# A nanobody against a BlaI/MecI/CopY family regulator

The starting design is a nanobody that sits across the strands of its target, a BlaI/MecI/CopY family transcriptional regulator from unclassified Candidatus Bathyarchaeota. Every structure and outcome here comes from computation, not from measured binding.

Target sequence, possibly a single domain: MSTSIQTLTQTKVKVLQPSEPTGRKEEYPTLSLPPNASCPDVIVELLKTDWGRKAPRTLNEIMEAMKLNALHYPKGTVSGRLADMTKKGVLRRIQTERGYGYILIKP

Starting nanobody: EVQLVESGGGQVETGGSLRLSCQASGSTSSIDAIAWFRQRPGKEREFVATIFSSDGVTTYGSSVKGRFTISRDNAKSTVYLQMNSLKPEDTAVYYCYANLKRGPSWGQGTQVTVSS

Numbering runs sequentially along each chain, without an antibody scheme. The binder's CDR2 meets target R92, I94, I103 and I105, while CDR3 follows target R93 to Q95. In the binder's framework, F47 rests on target A55 and P56, and E44 and R45 form salt bridges with target R98 and E97. Each round makes replacements in the parent, the best binder so far.

1. In CDR2, T50 rests against target I94, and in CDR3, G103 grazes target Q95. In which direction does T50S+G103Y push predicted binding? Downward. The variant has no reliable placement, so its contacts are unknown. Losing threonine's methyl group or adding a bulky ring could be responsible.

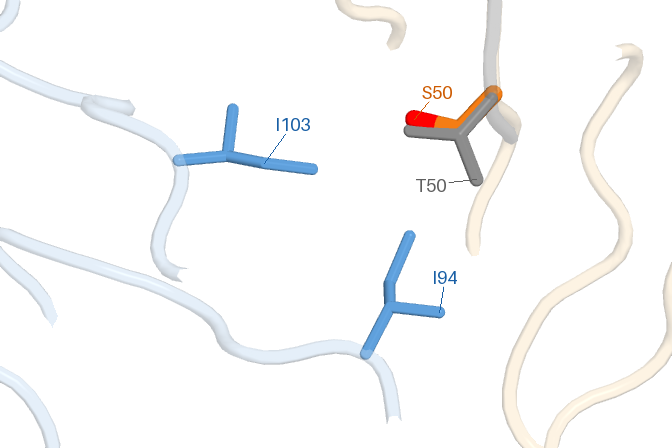
T50S near target I94 and I103, with the old side chain gray, the new one orange and target residues blue. These views use one predicted model apiece and draw its polar contacts as dashes; the discussion ignores those that don't recur across predictions.

2. V57 in CDR2 leans on target I105. Would V57A be expected to bind better or worse than the parent? Worse. No dependable pose emerges, but alanine is probably too short to keep valine's nonpolar contact with the isoleucine.

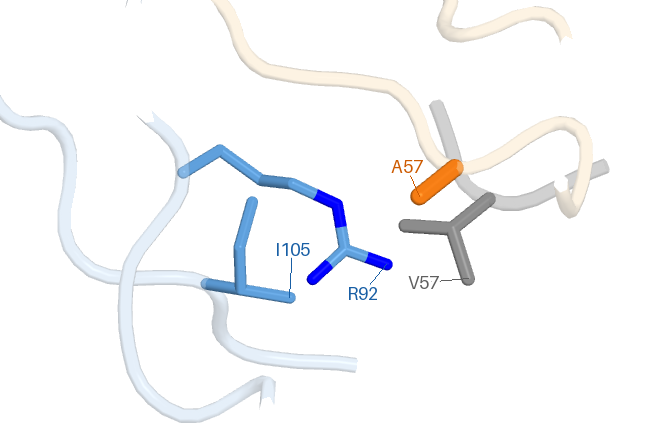
V57A with target R92 and I105.

3. D32 in CDR1 brushes target R93, and F52 in CDR2 lies against target R92. Does D32Q+F52I improve predicted affinity? No, it drops, and the pose is uncertain. The pair removes both a negative charge and a flat ring from beside arginines, and either loss might matter.

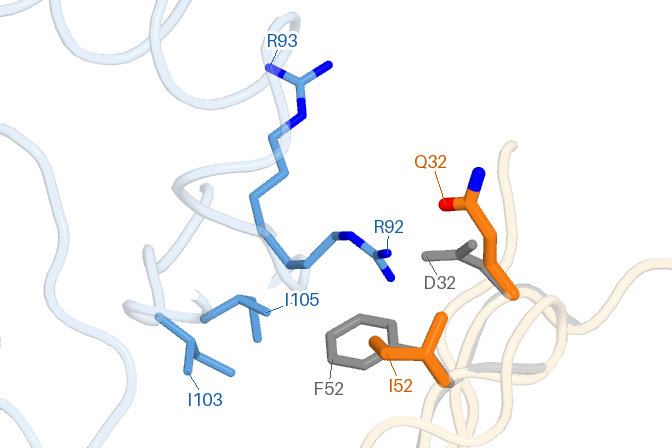
D32Q+F52I laid onto the parent's pose, with target R92, R93, I103 and I105.

4. D55 in CDR2 forms a salt bridge with target R92. Does D55A leave the target more firmly bound in the model? No, less firmly. The variant cannot be placed with confidence, though the likely cost is clear: alanine has no charge to pair with arginine.

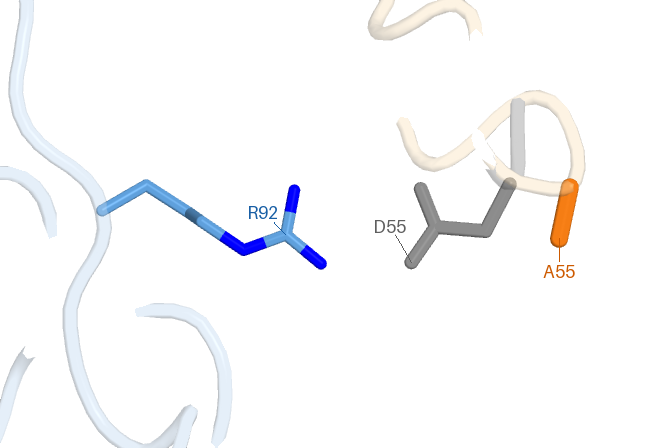
D55A laid onto the parent's pose, with target R92.

5. L100 in CDR3 only skims target Q95. With L100H swapped in, does the predicted hold change? Yes, it loosens. There is no trustworthy pose, and leucine's faint contact does not explain the loss.

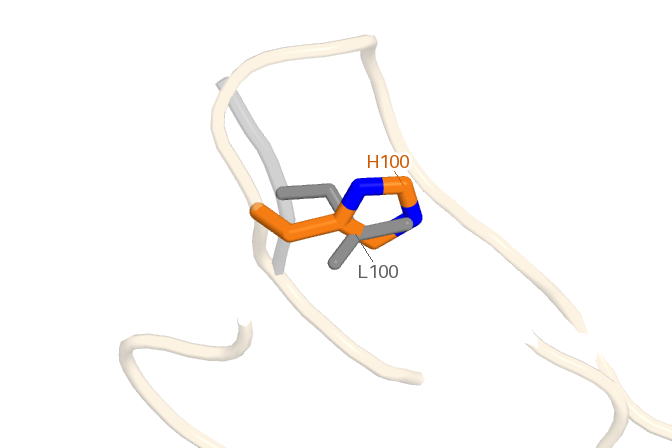
L100H laid onto the parent's pose, with no target residue close enough to draw.

6. The binder's G103 makes glancing contact with target Q95. Which way does G103V move predicted binding? Nowhere much; it stays about level, and the parent is kept. The pose is unsettled, but glycine does not appear essential here.

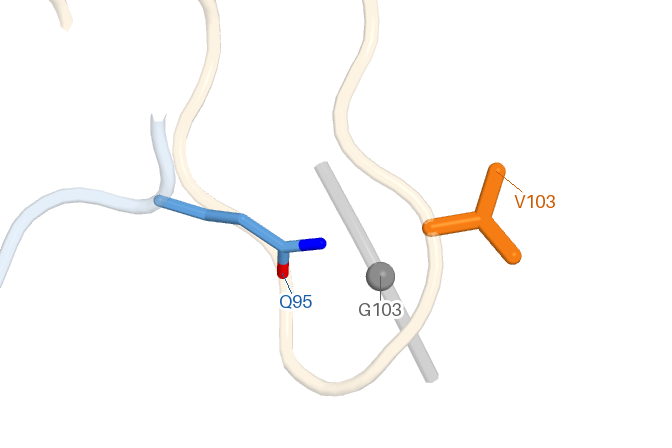
G103V with target Q95.

7. S54 in CDR2 has no lasting contact with the target. Is S54T predicted to bind better or worse than the parent? Worse, with no reliable pose. Contacts do not account for this, although a branched side chain might disturb the loop beside the binder's D55.

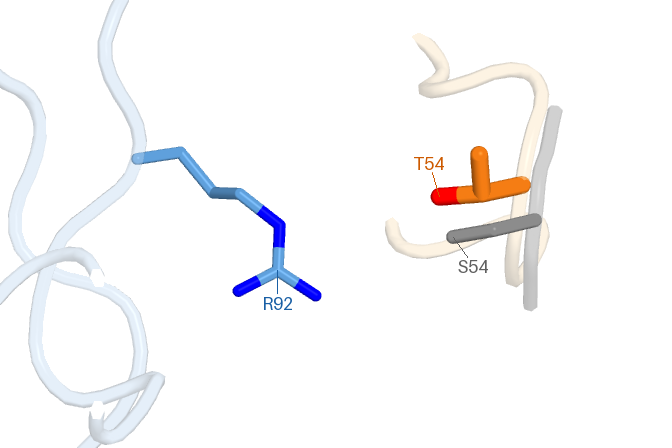
S54T with target R92.

8. Y97 in CDR3 lies on target I94 and Q95 and hydrogen-bonds to the Q95 backbone. Does Y97G raise computed affinity? Yes, and it becomes the parent. Glycine makes no regular contact, but the binder shifts: its N99 settles against target Q95, and its L100 gains a backbone hydrogen bond there. Binder S62 loses its backbone bond to target R53. Removing the ring may let this version of CDR3 seat better along the strand.

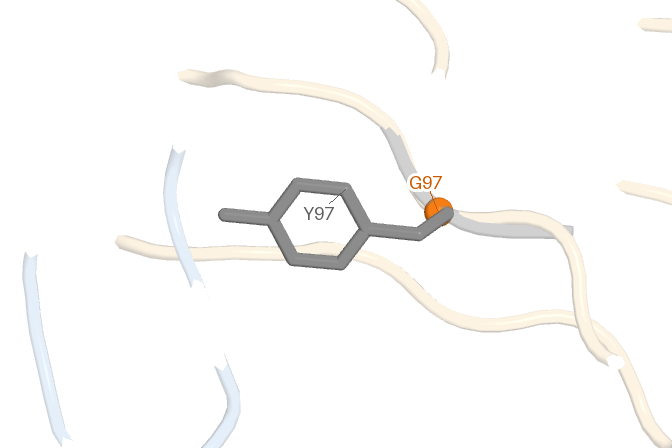
Y97G, with the old binder laid onto the new pose and no target residue close enough to draw.

9. P104 in CDR3 sits against target Q95. Is the target expected to be held more firmly with P104W? No, far less firmly. No credible pose results. In this parent, the loop may be unable to accommodate a large ring in place of a rigid proline.

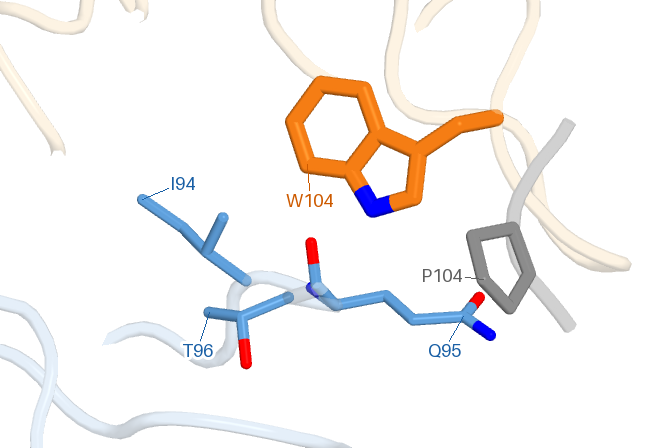
P104W with target I94, Q95 and T96.

10. N99 in CDR3 touches target I94 and Q95 and hydrogen-bonds to the backbones of target R93 and Q95. Does N99S alter the modelled grip? Yes, it tightens, and the replacement is kept. Serine retains the I94 contact and the Q95 bond. Binder K101 takes over from L100 in bonding to target Q95, binder P104 reaches target T96, and binder W106 hydrogen-bonds to target E97, while binder F47 leaves target I94. The shorter polar side chain probably lets the loop lie closer.

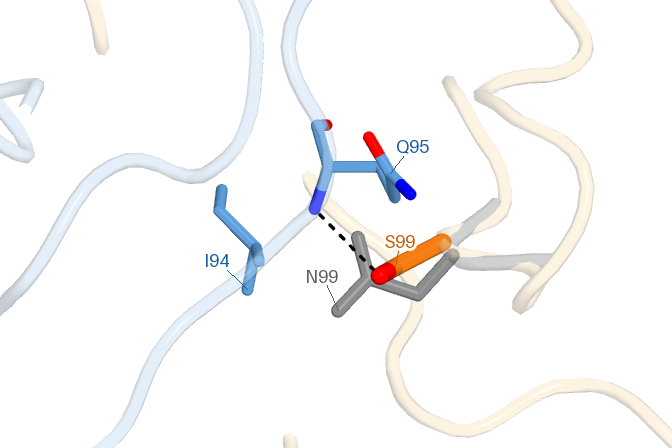
N99S with target I94 and Q95, the old binder laid onto the new pose.

11. T59 in CDR2 rests on target I103. In which direction does T59V send predicted binding? Upward, giving a new parent. Valine touches the same isoleucine. It has threonine's shape with a methyl in place of the hydroxyl, which plausibly suits that nonpolar neighbor in this pose.

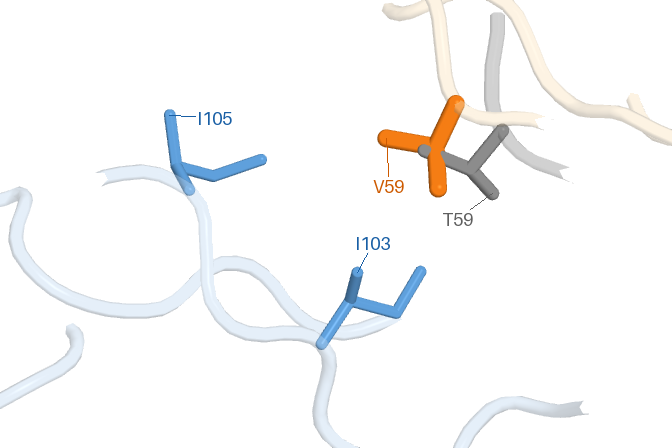
T59V with target I103 and I105.

12. The binder's T50 now just grazes target I94 and I103, its G97 has no stable contact, and its P104 lies on target Q95 and T96. Would T50I+G97Y+P104W be predicted to bind better or worse? Better, and all three carry forward. In a shifted pose, I50 presses on target I103, Y97 again bonds to the target's Q95 backbone, and W104 covers target T96 and E97. Binder F47 trades contact with target A55 and P56 for a backbone bond to target K54, binder F37 moves from target I94 to P56, and binder V57 meets target I105. No single replacement can take the credit, but the contrast with rounds 8 and 9 suggests that these rings depend on their surroundings.

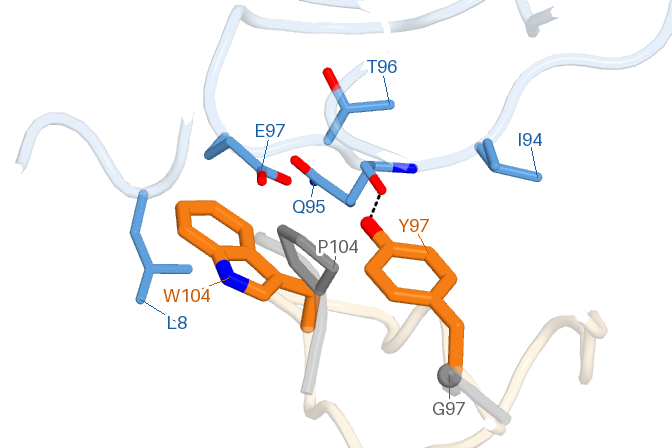
G97Y and P104W with target L8, I94, Q95, T96 and E97, the old binder laid onto the new pose.

13. The binder's D55 pairs with target R92, and its Y97 bonds to the backbone of target Q95. Does D55Y+Y97R improve predicted affinity? No, it falls steeply, and the pose is undetermined. Removing the acid and adding a positive charge may both be unwelcome on this arginine-rich face, but their effects are not separated here.

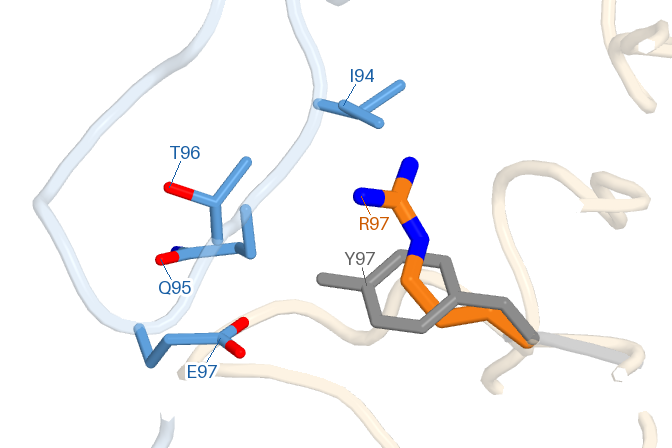
Y97R laid onto the parent's pose, with target I94, Q95, T96 and E97.

14. I34 in CDR1 makes no consistent target contact, while in CDR2, I50 meets target I103 and S54 brushes target R92. Does I34V+I50T+S54E give a firmer modelled complex? No, a looser one. T50 hardly reaches target I103, and neither V34 nor E54 finds a steady partner. As the pose moves, binder F47 returns to target A55 and P56, but binder V57 leaves target I105 and binder S62 loses a hydrogen bond to target D50. Reduced nonpolar contact at position 50 is one possible cause.

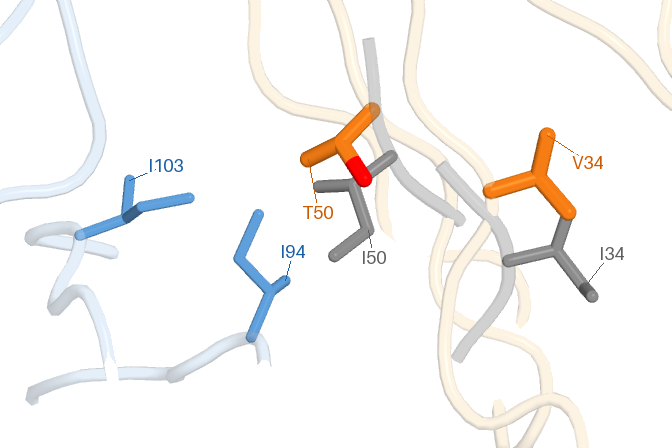
I34V and I50T with target I94 and I103.

15. R102 in CDR3 lightly touches target Q95. If R102K goes in, does the predicted hold differ? Not really, and the parent stands. Lysine keeps both the positive charge and the faint contact, so the interface probably changes little.

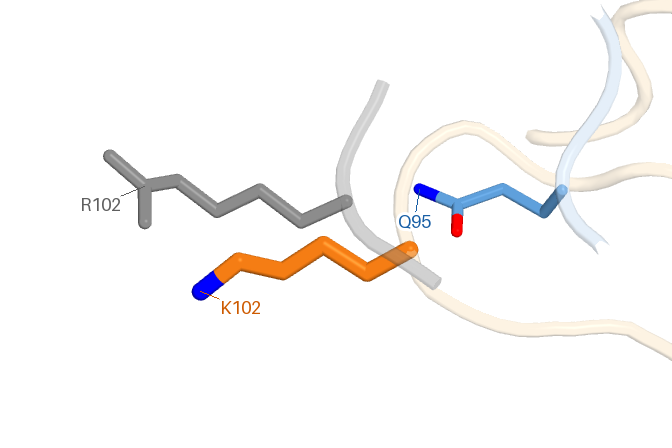
R102K with target Q95.

16. The binder's V57 contacts target R92 and I105, its G103 skims target Q95, and its W104 covers target T96 and E97. Where does V57W+G103L+W104S take computed binding? Sharply downward. W57 keeps only I105, L103 has no lasting contact, and S104 merely grazes target Q95. The shifted pose brings binder F47 onto target A55 and binder Y97 onto target I94. Losing the broad ring at 104 and adding bulk at 57 are both plausible causes.

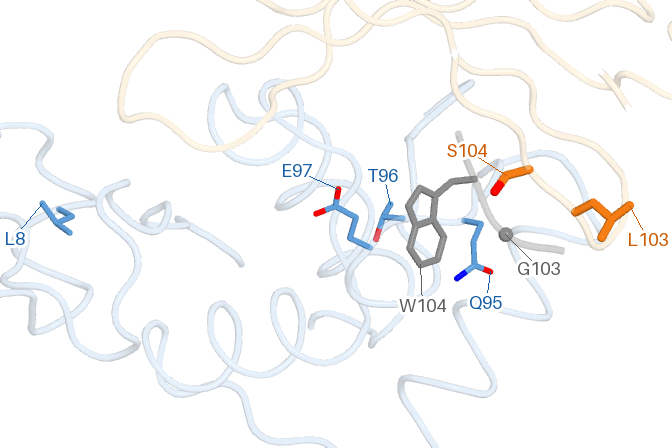
G103L and W104S with target L8, Q95, T96 and E97.

17. The parent's V57 spans target R92 and I105. Would V57A be expected to bind better or worse in this setting? Worse. Alanine loses I105 and scarcely reaches R92. As in round 2, it seems too small to fill the space between them.

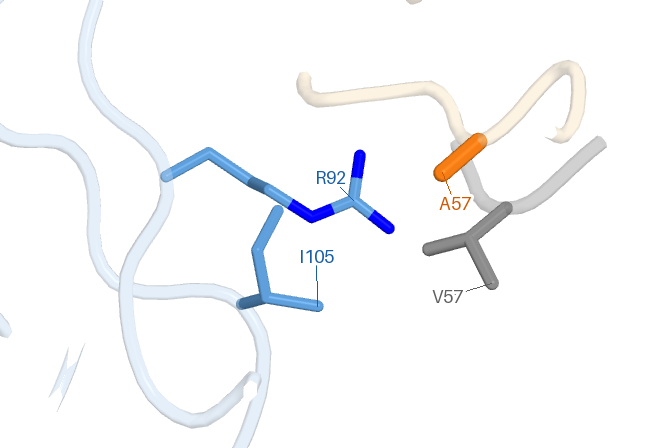
V57A with target R92 and I105.

18. The binder's D55 still forms its salt bridge with target R92. Does D55Y alone improve predicted affinity? No, it drops a long way. Tyrosine only brushes R92. Binder S54 gains a hydrogen bond to that arginine, and binder F47 and Y97 pick up target P56 and I94, evidently without compensating. Together with D55A, this points to the negative charge as what matters, and D55Y could alone account for round 13.

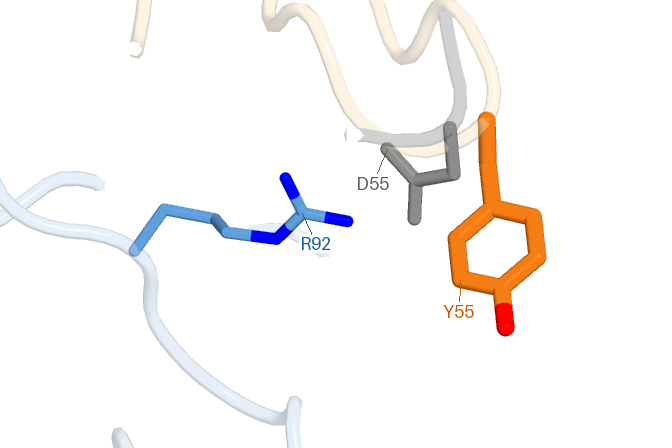
D55Y with target R92.

19. The binder's V59 rests on target I103, and its R102 grazes target Q95. Does V59T+R102K leave the target more firmly bound in the model? Yes, more firmly, and both are kept. The pose shifts so that T59 hydrogen-bonds to target R53 and touches target I105, while K102 stays peripheral. Binder F47 now meets target I103, and binder Y60 and S62 engage target R53. Since R102K alone changed little, threonine is the likelier cause. Its hydroxyl has a partner here, which it apparently lacked before round 11.

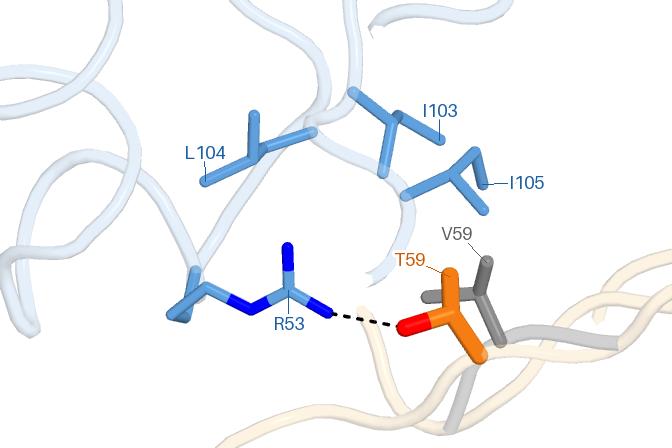
V59T with target R53, I103, L104 and I105.

The best design overall comes from round 19 and is predicted to bind far better than the start, with a confidently modelled interface. Its net replacements are T50I+N99S+R102K+P104W.

Final nanobody: EVQLVESGGGQVETGGSLRLSCQASGSTSSIDAIAWFRQRPGKEREFVAIIFSSDGVTTYGSSVKGRFTISRDNAKSTVYLQMNSLKPEDTAVYYCYASLKKGWSWGQGTQVTVSS

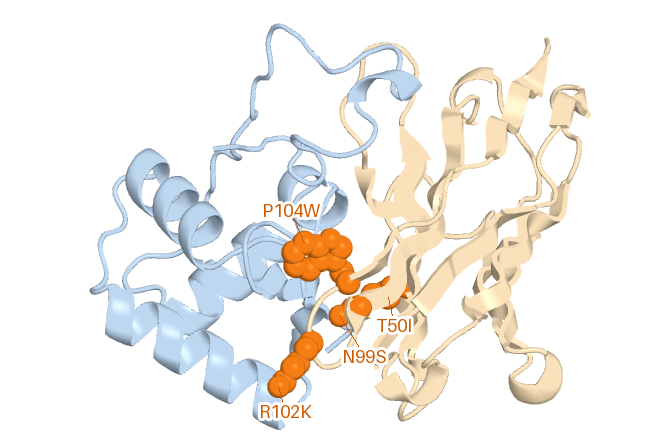
The final complex, with the target pale blue, the binder pale orange and side chains that differ from the start as orange spheres.

What does this target want from a binder? The predictions favor an acid at binder position 55 to pair with target R92, flanked by F52 and a medium-sized nonpolar V57. Target I94, I103 and I105 form a nonpolar patch, covered by binder F47, I50, F52 and V57. The backbone of target Q95 takes hydrogen bonds from binder Y97, the small polar S99 and the K101 backbone. On the helical side, binder T59, Y60 and S62 engage target R53 and D50.

Some preferences depend on the pose. Tryptophan at binder 104 suits target T96 and E97 in the later designs but fares badly when introduced alone earlier, and position 59 appears to favor threonine once target R53 is within reach. Position 102 accepts either arginine or lysine. The predictions argue most clearly against removing the charge at 55 or shrinking 57 to alanine.